Student: Which surface of the target does this binder cover?

Tutor: The target is the transcriptional regulator MraZ from Mycoplasmatota. The 67-residue minibinder lays two helices across a patch of strands and the helices near MraZ's C-terminus, where hydrophobic side chains lie beside a run of acidic ones. All structures and binding outcomes here are computed, with nothing measured experimentally.

Student: The target sequence is: MYGQVERKLDDKNRITLPTLFRDVLGSTFFLTIGFDGNAELRSIENFNEYVSTIEQQSHFNKDARTLRRMILGRAMQLSVDSHGRVLLPKNIIDSLAIQKDIIFIGVGSFVELWAKESYEKMETEYDDEKISQIAQSLVSS

The starting binder is: SRLARLRSELELFQKRRGPHVEAAERARPSADPETRRPIARFLRDFREAQFIYRLIDRRLRRRAAAQ

Predicted complex (target, then binder):
Amino acid sequence: MYGQVERKLDDKNRITLPTLFRDVLGSTFFLTIGFDGNAELRSIENFNEYVSTIEQQSHFNKDARTLRRMILGRAMQLSVDSHGRVLLPKNIIDSLAIQKDIIFIGVGSFVELWAKESYEKMETEYDDEKISQIAQSLVSS
Amino acid sequence: SRLARLRSELELFQKRRGPHVEAAERARPSADPETRRPIARFLRDFREAQFIYRLIDRRLRRRAAAQ
């Protein structure tokens, strides 16, 4: 699934999950903290597949066991209420520096979640020439 | 403009490769290391193309709205 949708946190730290992403994620799904200051949302099935590769490797490699602990120790299960809203725990709001506005981004098998300000700051790191060079390299490959 | 052309080319890039993304993600965990590397590159390039497309599109829409 693909697309970008903006939503606002309500006064009770709930956010409406866009219907397009709700169908893919299901009524219960996992959140992990990403490496870019965002979060990643995965359906239960997608998350289990993601973790199972790491668990297979952990039988043979202590670095893989360490990665497994980091991923599982930061994962949270979230649920969509009867009004299509998700409660974001305060530790997640703080970790992502969410003020009010949230951007959801579908990136195929999972959904990214950003504080709007963090996303816009990340965008300023890419001027027109940098974007053009990356795009040209991709389309030429 | 150059950005508008690249946006269109990235849209085509995504249309061509998008149908194969789910299969690639399902195949990656079980793949041999030699097969896993090109699958990982395919998936990384697709996600980077999505990211750059959205950056260009958002920037162009903001510029159009400012005129």

How does the design with binder edits p.Leu6Phe/p.Arg7Lys/p.Gln50Met fare?

Tutor: In helix 1, Leu6 rests on target Ser132, Ala135 and Gln136, while Arg7 has no lasting contact. In helix 2, Gln50 meets target Tyr2 and Val107. Predicted binding is improved, and this design becomes the current lead. Phe6 keeps the same partners, Lys7 stays free, and Met50 retains only target Tyr2. Binder Val21 also reaches that tyrosine, although some contacts with target Ala135 and Leu138 disappear. The larger ring may cover the target helix better, but this comparison cannot separate the edits.

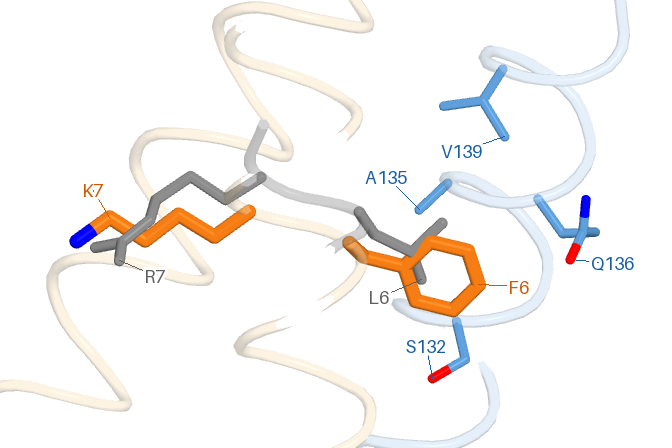
Edits p.Leu6Phe/p.Arg7Lys are shown with target Ser132, Ala135, Gln136 and Val139, with old side chains gray, new ones orange and target residues blue. These views use one predicted model apiece and draw its polar contacts as dashes; the text counts only contacts that most of the models share.

Student: What does p.Arg54Tyr do?

Tutor: Arg54, in helix 2, lies against target Gln4. The design outperforms the current lead in silico, so the edit is kept. Tyr54 touches target Gly3, Gln4 and Ile105 and hydrogen-bonds to the backbone of that glycine. A flat ring with a polar tip probably suits these strands better than a flexible, charged chain.

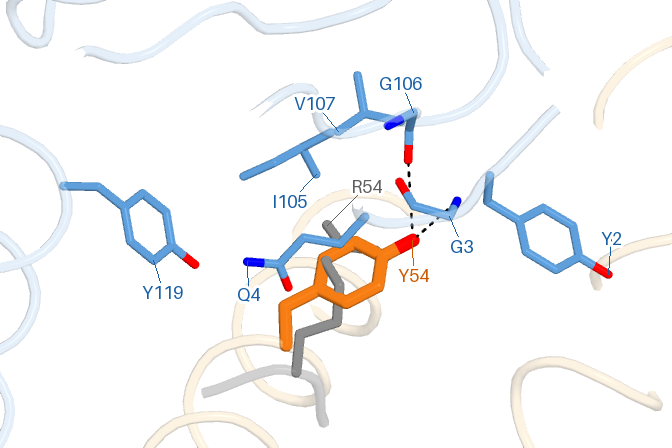
Edit p.Arg54Tyr is shown with target Gly3, Gln4 and Ile105.

Student: And p.Glu9Met/p.Ile52Ala/p.Arg59Leu?

Tutor: Glu9 touches target Val139, and Ile52 touches target Ile134. Arg59 hydrogen-bonds to the backbone of target Glu123 and Tyr126 and forms a salt bridge with Asp128. Predicted binding is greatly reduced, with no reliable placement of the binder, so the current lead stays. Leucine cannot make arginine's polar bonds and alanine offers less hydrophobic surface; either could contribute.

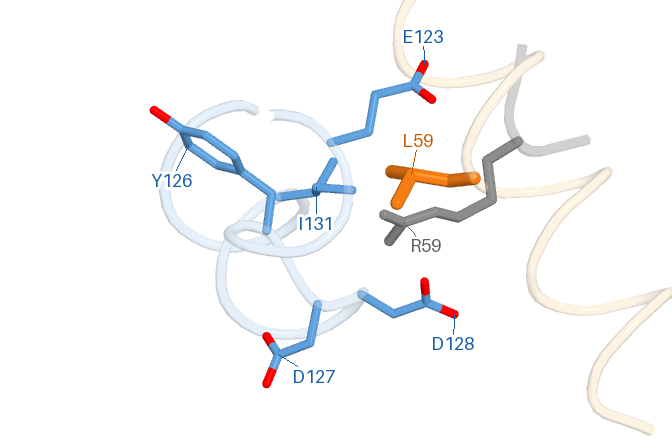
Edit p.Arg59Leu is overlaid on the earlier pose near target Glu123, Tyr126 and Asp128.

Student: What about p.Gln14Leu/p.Arg41Glu/p.Phe51Tyr?

Tutor: Gln14 and Arg41 have no regular target partner, while Phe51, in helix 2, sits against target Met122 and Tyr126. This combination is predicted to boost binding, and all three edits enter the current lead. Tyr51 now lies on target Ile105 and Val107 and hydrogen-bonds to Glu112. Leu14 and Glu41 remain off the interface, and binder Glu9 loosens from target Val139. The added hydroxyl is a plausible cause, though it is not tested alone.

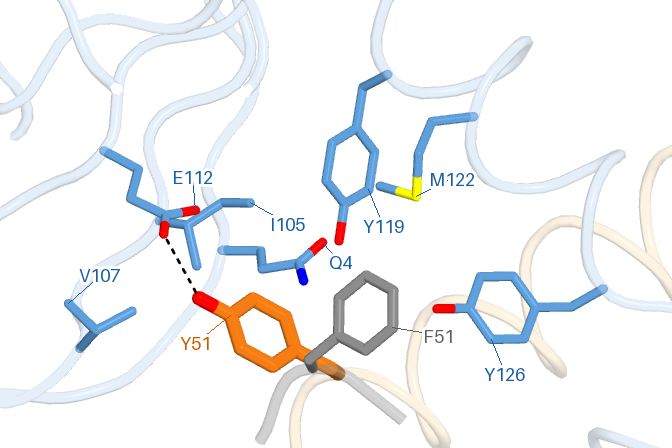
Edit p.Phe51Tyr is shown with target Ile105, Val107, Glu112, Met122 and Tyr126.

Student: How does p.Leu43Asn/p.Ile52Phe/p.Leu55Val compare?

Tutor: All sit in helix 2. Leu43 grazes target Tyr2, Ile52 contacts target Ile134, and Leu55 contacts target Glu123 and Ile131. The design underperforms badly in silico and is set aside, its bound arrangement uncertain. Phenylalanine may crowd one spot while the shorter valine underfills another.

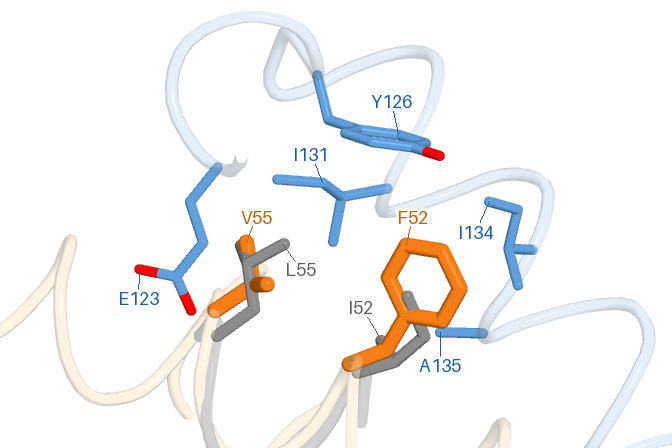
Edits p.Ile52Phe/p.Leu55Val are overlaid on the earlier pose near target Glu123, Ile131 and Ile134.

Student: What happens with p.Arg58Val alone?

Tutor: Arg58, in helix 2, hydrogen-bonds to target Gln4, leans on Tyr119 and pairs with the charge of Glu123. The edit is predicted to diminish binding sharply, and no dependable complex emerges. Valine has neither the reach nor the charge to link the target's strand and helix, which probably explains the loss. Arg58 stays.

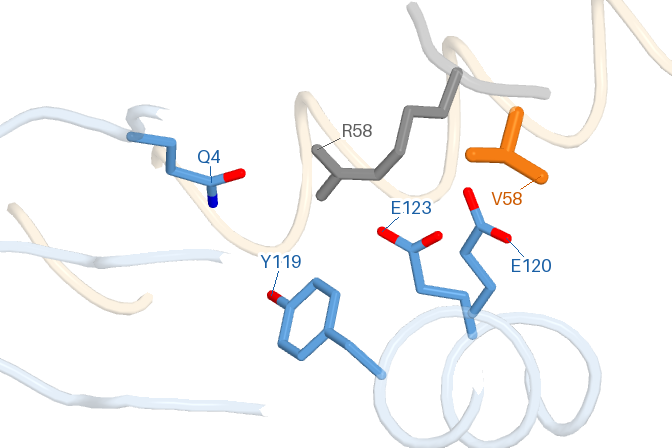
Edit p.Arg58Val is overlaid on the earlier pose near target Gln4, Tyr119 and Glu123.

Student: And going back with p.Tyr54Arg?

Tutor: In the current lead, Tyr54's only steady partner is target Gln4. Predicted binding is much reduced, with no trustworthy bound position, so tyrosine remains. That contact hardly explains so large a drop. Since earlier designs accommodate arginine, the ring may matter more alongside the edits made since.

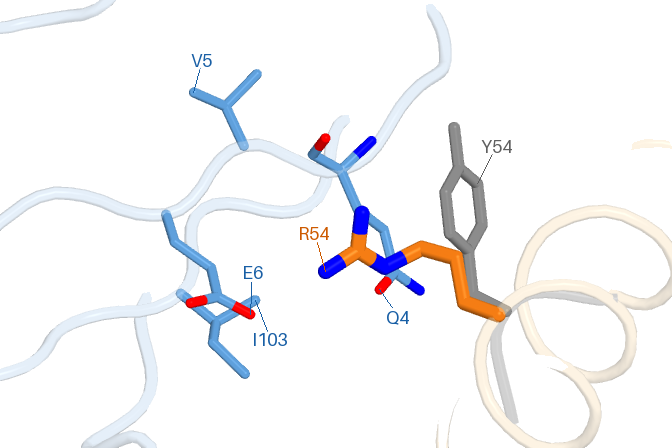
Edit p.Tyr54Arg is overlaid on the earlier pose near target Gln4, Glu6 and Ile103.

Student: What comes of p.Leu3His/p.Leu10Tyr/p.Asp45Leu?

Tutor: In helix 1, Leu3 meets target Asp128 and Ile131, and Leu10 meets target Leu138 and Val139. Asp45 only brushes target Leu138. The design underperforms the current lead by a wide margin in silico, and its contacts cannot be assigned. Both leucines face hydrophobic side chains, where more polar rings may fit poorly.

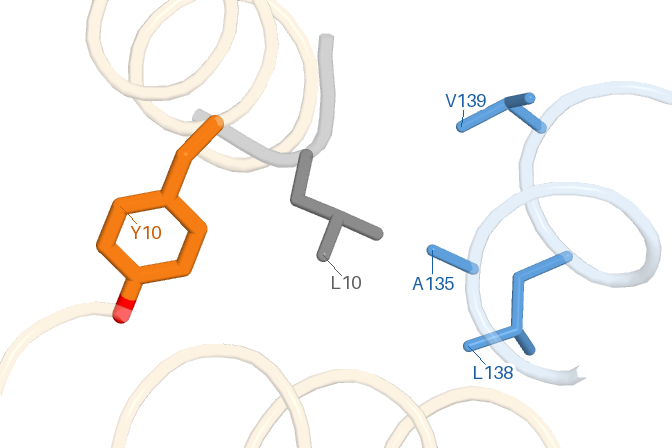
Edit p.Leu10Tyr is overlaid on the earlier pose near target Ala135, Leu138 and Val139.

Student: And p.Val21Ile/p.Asp45Leu/p.Ile52Tyr?

Tutor: Val21 touches target Tyr2, Asp45 skims target Leu138, and Ile52 rests on target Ile134. Predicted binding is strongly reduced, without a credible bound structure, and the edits are dropped. Binder position 52 may lack room for a ring, although each replacement there comes with other edits.

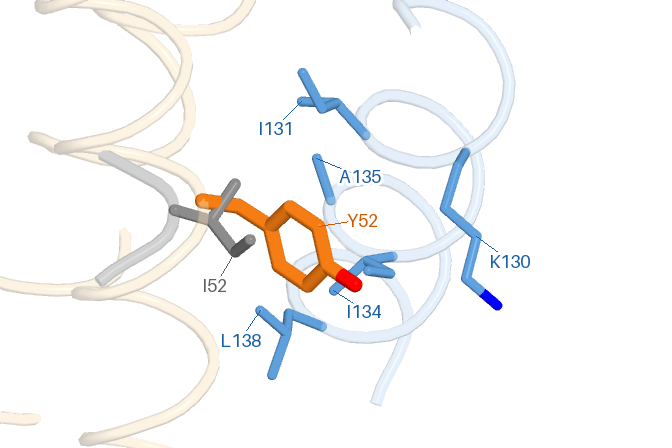
Edit p.Ile52Tyr is overlaid on the earlier pose near target Ile131, Ile134 and Ala135.

Student: What is the effect of p.Arg47Asn?

Tutor: Arg47, in helix 2, lies along target Tyr2 and Val107. This single edit is predicted to diminish binding greatly, leaving the binder's position unsettled, so it is not kept. Arginine makes no salt bridge with the target here; its long chain probably supplies packing that asparagine is too short to match.

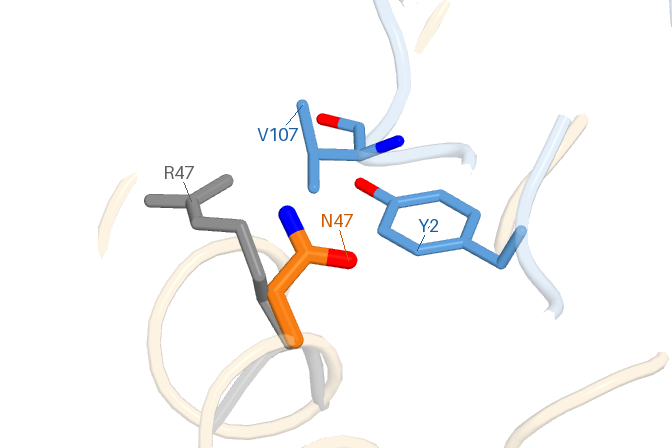
Edit p.Arg47Asn is overlaid on the earlier pose near target Tyr2 and Val107.

Student: How about p.Arg47Lys/p.Arg59Glu/p.Arg62Phe?

Tutor: Arg47 has the partners just described. Arg59 holds the target backbone and Asp128 while touching Ile131, and Arg62 forms salt bridges with target Glu120 and Glu123. In silico, the design underperforms severely and has no well-defined interface. Removing two positive charges and adding a negative one beside this acidic stretch probably trades attraction for repulsion. Lysine's own effect cannot be separated.

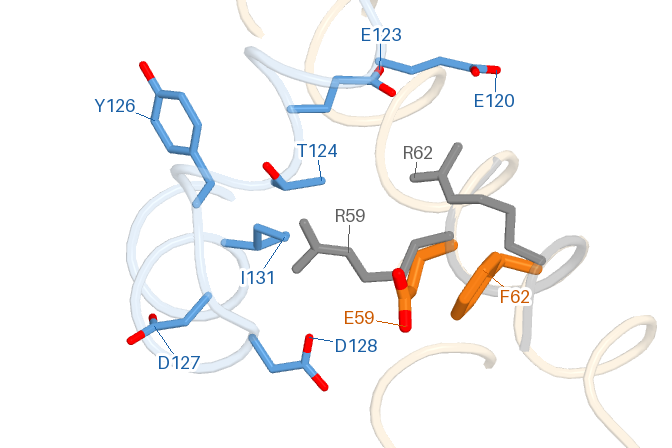
Edits p.Arg59Glu/p.Arg62Phe are overlaid on the earlier pose near target Glu120, Glu123 and Asp128.

Student: What do the predictions say for p.Ala49Ile/p.Tyr54Asn/p.Ile56Leu?

Tutor: Ala49 just reaches target Leu138, Tyr54 lies on target Gln4, and Ile56 meets target Ile131. Predicted binding is heavily reduced, and the new contacts are uncertain. Losing the tyrosine ring is a reasonable suspect, though the reshaped hydrophobic side chains could also interfere.

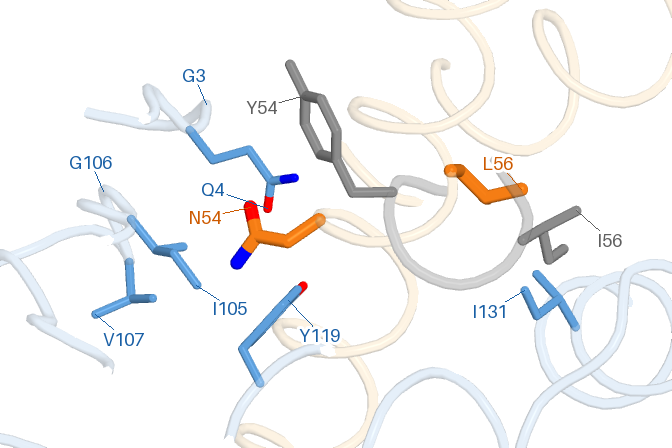
Edits p.Tyr54Asn/p.Ile56Leu are shown with target Gln4, Ile105 and Ile131.

Student: And for p.Glu9Pro/p.Tyr51Met/p.Arg59His?

Tutor: Glu9 grazes target Val139, Tyr51 engages target Ile105, Val107 and Glu112, and Arg59 bonds to the target backbone and Asp128. Together the edits are predicted to diminish binding steeply, with no convincing placement. Each could contribute: proline disrupts helices, methionine lacks the hydroxyl, and histidine is shorter than arginine and mostly neutral.

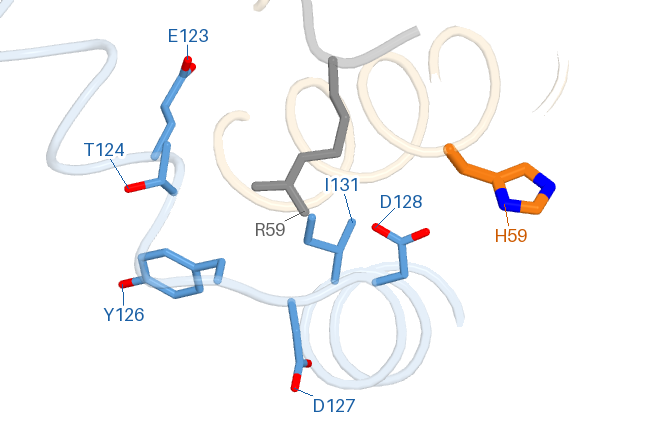
Edit p.Arg59His is overlaid on the earlier pose near target Glu123, Tyr126 and Asp128.

Student: How does p.Leu55Arg fare?

Tutor: Leu55 sits against target Glu123 and Ile131. The design greatly underperforms in silico and yields no reliable complex, so leucine stays. Despite the nearby acid, this position seems to need hydrophobic packing, and a long charged side chain may be hard to bury there.

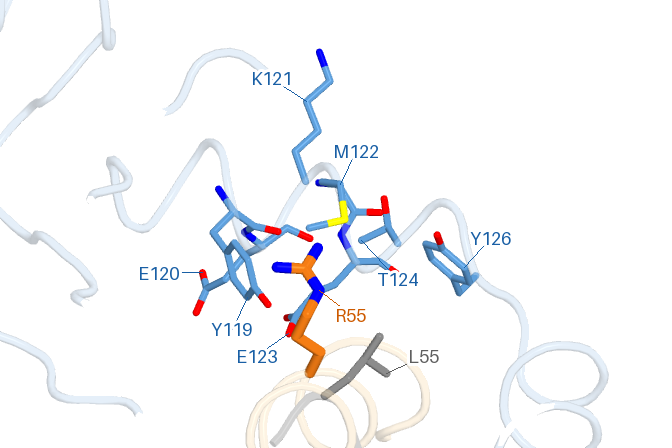
Edit p.Leu55Arg is overlaid on the earlier pose near target Met122, Glu123 and Tyr126.

Student: What about p.Tyr54Ser?

Tutor: This removes the ring lying on target Gln4. Predicted binding is markedly reduced, and the current lead stands. Ser54 only skims target Gln4, Ile105 and Tyr119. Binder Tyr51 loses target Ile105, and binder Arg2 and Glu25 lose their hydrogen bonds to the target, although Arg47 gains target Phe110. Serine also carries a hydroxyl, so tyrosine's bulk and reach are probably what count.

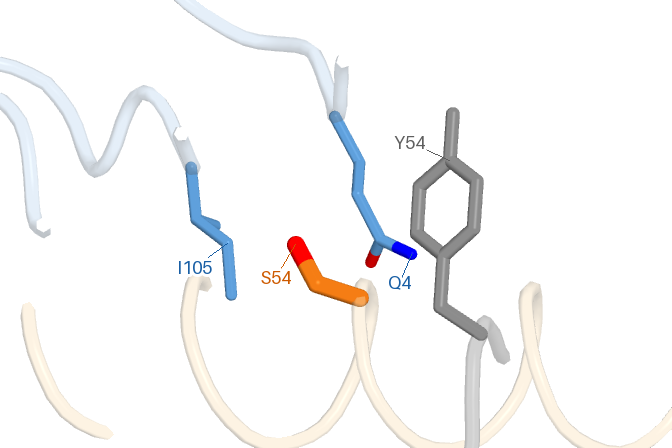
Edit p.Tyr54Ser is shown with target Gln4 and Ile105.

Student: And p.Arg2Tyr/p.Phe46Ile/p.Arg62His?

Tutor: Arg2 forms a salt bridge with target Glu129 and a hydrogen bond with Ser132. Phe46 touches target Tyr2, and Arg62 pairs with target Glu120 and Glu123. These edits are predicted to diminish binding substantially, and the bound geometry is unclear. Lost charge pairing, lost aromatic packing or both may be responsible.

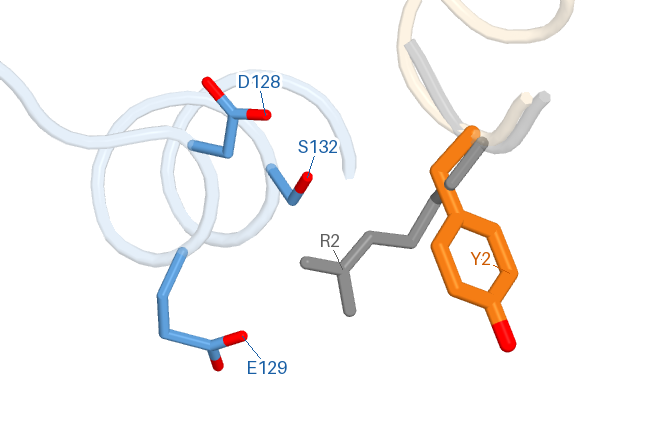
Edit p.Arg2Tyr is overlaid on the earlier pose near target Asp128, Glu129 and Ser132.

Student: What does the reversal p.Phe6Leu show?

Tutor: Phe6 covers target Ser132, Ala135 and Gln136. Leucine underperforms in silico, though less drastically than the preceding design, so Phe6 is retained. Leu6 touches the same residues, while binder Glu9 regains target Val139 and binder Leu10 and Ile52 regain target Ala135. This isolates a predicted benefit of phenylalanine that the list of partners does not explain; its broader surface may be the reason.

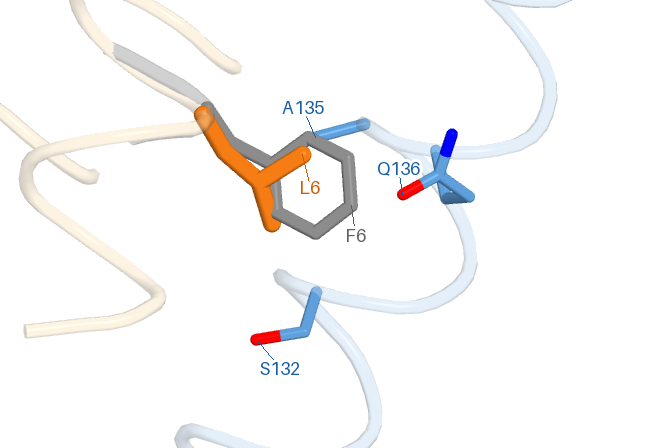
Edit p.Phe6Leu is shown near target Ser132, Ala135 and Gln136, with the old binder overlaid on the new pose.

Student: How does p.Glu25Ser/p.Tyr51His/p.Arg58Phe compare?

Tutor: Glu25, in helix 1, hydrogen-bonds to target Tyr2 and touches Gly108. Tyr51 engages target Ile105, Val107 and Glu112, while Arg58 spans target Gln4, Tyr119 and Glu123. Predicted binding is greatly reduced, so the current lead stays. Ser25 has no lasting target contact, and His51 keeps target Val107 and the bond to Glu112 but loses Ile105. Phe58 rests against target Ile103, Tyr119, Glu120 and Glu123 without arginine's hydrogen bond or salt bridge. The new packing may not make up for the lost polar bonds, though no single edit can be blamed.

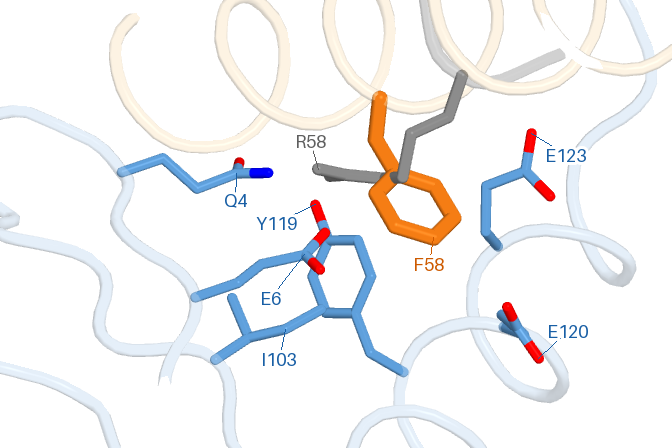
Edit p.Arg58Phe is shown with target Gln4, Ile103, Tyr119, Glu120 and Glu123.

Student: And the reversal p.Lys7Arg?

Tutor: Lys7 has no persistent contact with the target. Predicted binding is essentially unchanged, and the current lead keeps lysine. Arg7 also stays off the interface, while binder Arg59 slips from target Ile131. Either positive side chain appears acceptable here.

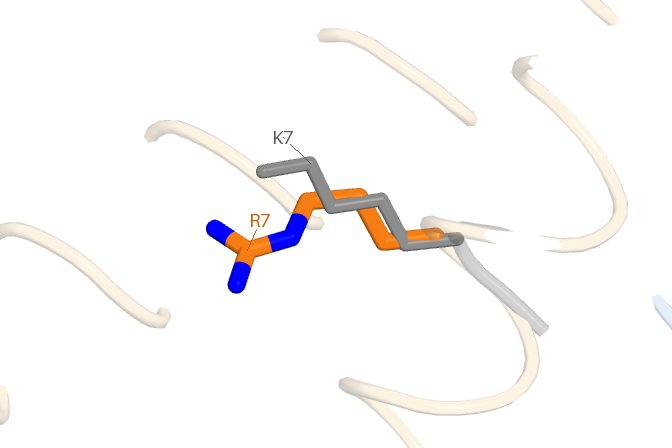
Edit p.Lys7Arg is shown with no target residue near enough to draw.

Student: Which design is best overall?

Tutor: The one carrying p.Leu6Phe/p.Arg7Lys/p.Gln14Leu/p.Arg41Glu/p.Gln50Met/p.Phe51Tyr/p.Arg54Tyr. It far outperforms the starting binder in silico, and its interface is predicted with confidence.

Its sequence is: SRLARFKSELELFLKRRGPHVEAAERARPSADPETRRPIAEFLRDFREAMYIYYLIDRRLRRRAAAQ

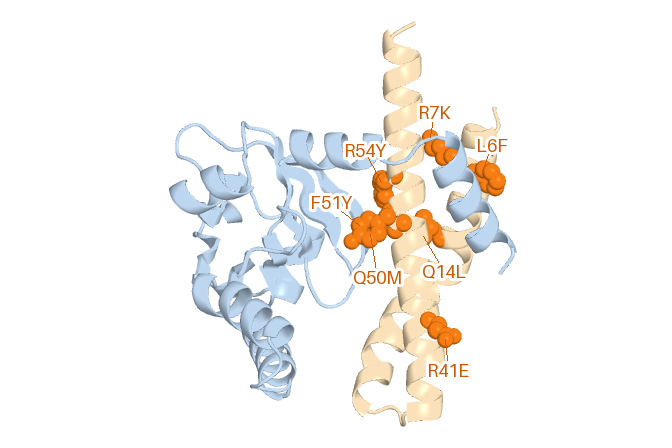
The whole final complex shows the target in pale blue and the binder in pale orange, with side chains that differ from the start as orange spheres.

Student: So what does this target want from a binder?

Tutor: Against the target's strands, the predictions favor binder Tyr54, the long side chain of Arg47, and Arg58 reaching from target Gln4 to Glu123. Against the target's last helix, they favor binder Phe6. Single edits support each of these. Binder Tyr51, bonded to target Glu112, and Met50 belong to improved combinations, so their own contributions are less certain.

The predictions also favor an aliphatic Leu55 in the binder. Combined edits suggest keeping binder Leu3, Leu10, Ile52 and Ile56 over target Ile131, Ile134, Leu138 and Val139, and binder Arg2, Arg59 and Arg62 opposite target Glu120, Glu123, Asp128 and Glu129. The predictions argue against short side chains at binder positions 47, 54 and 58 and arginine at 55, and more tentatively against rings at 52, proline in helix 1 and negative charge facing the target's acidic stretch.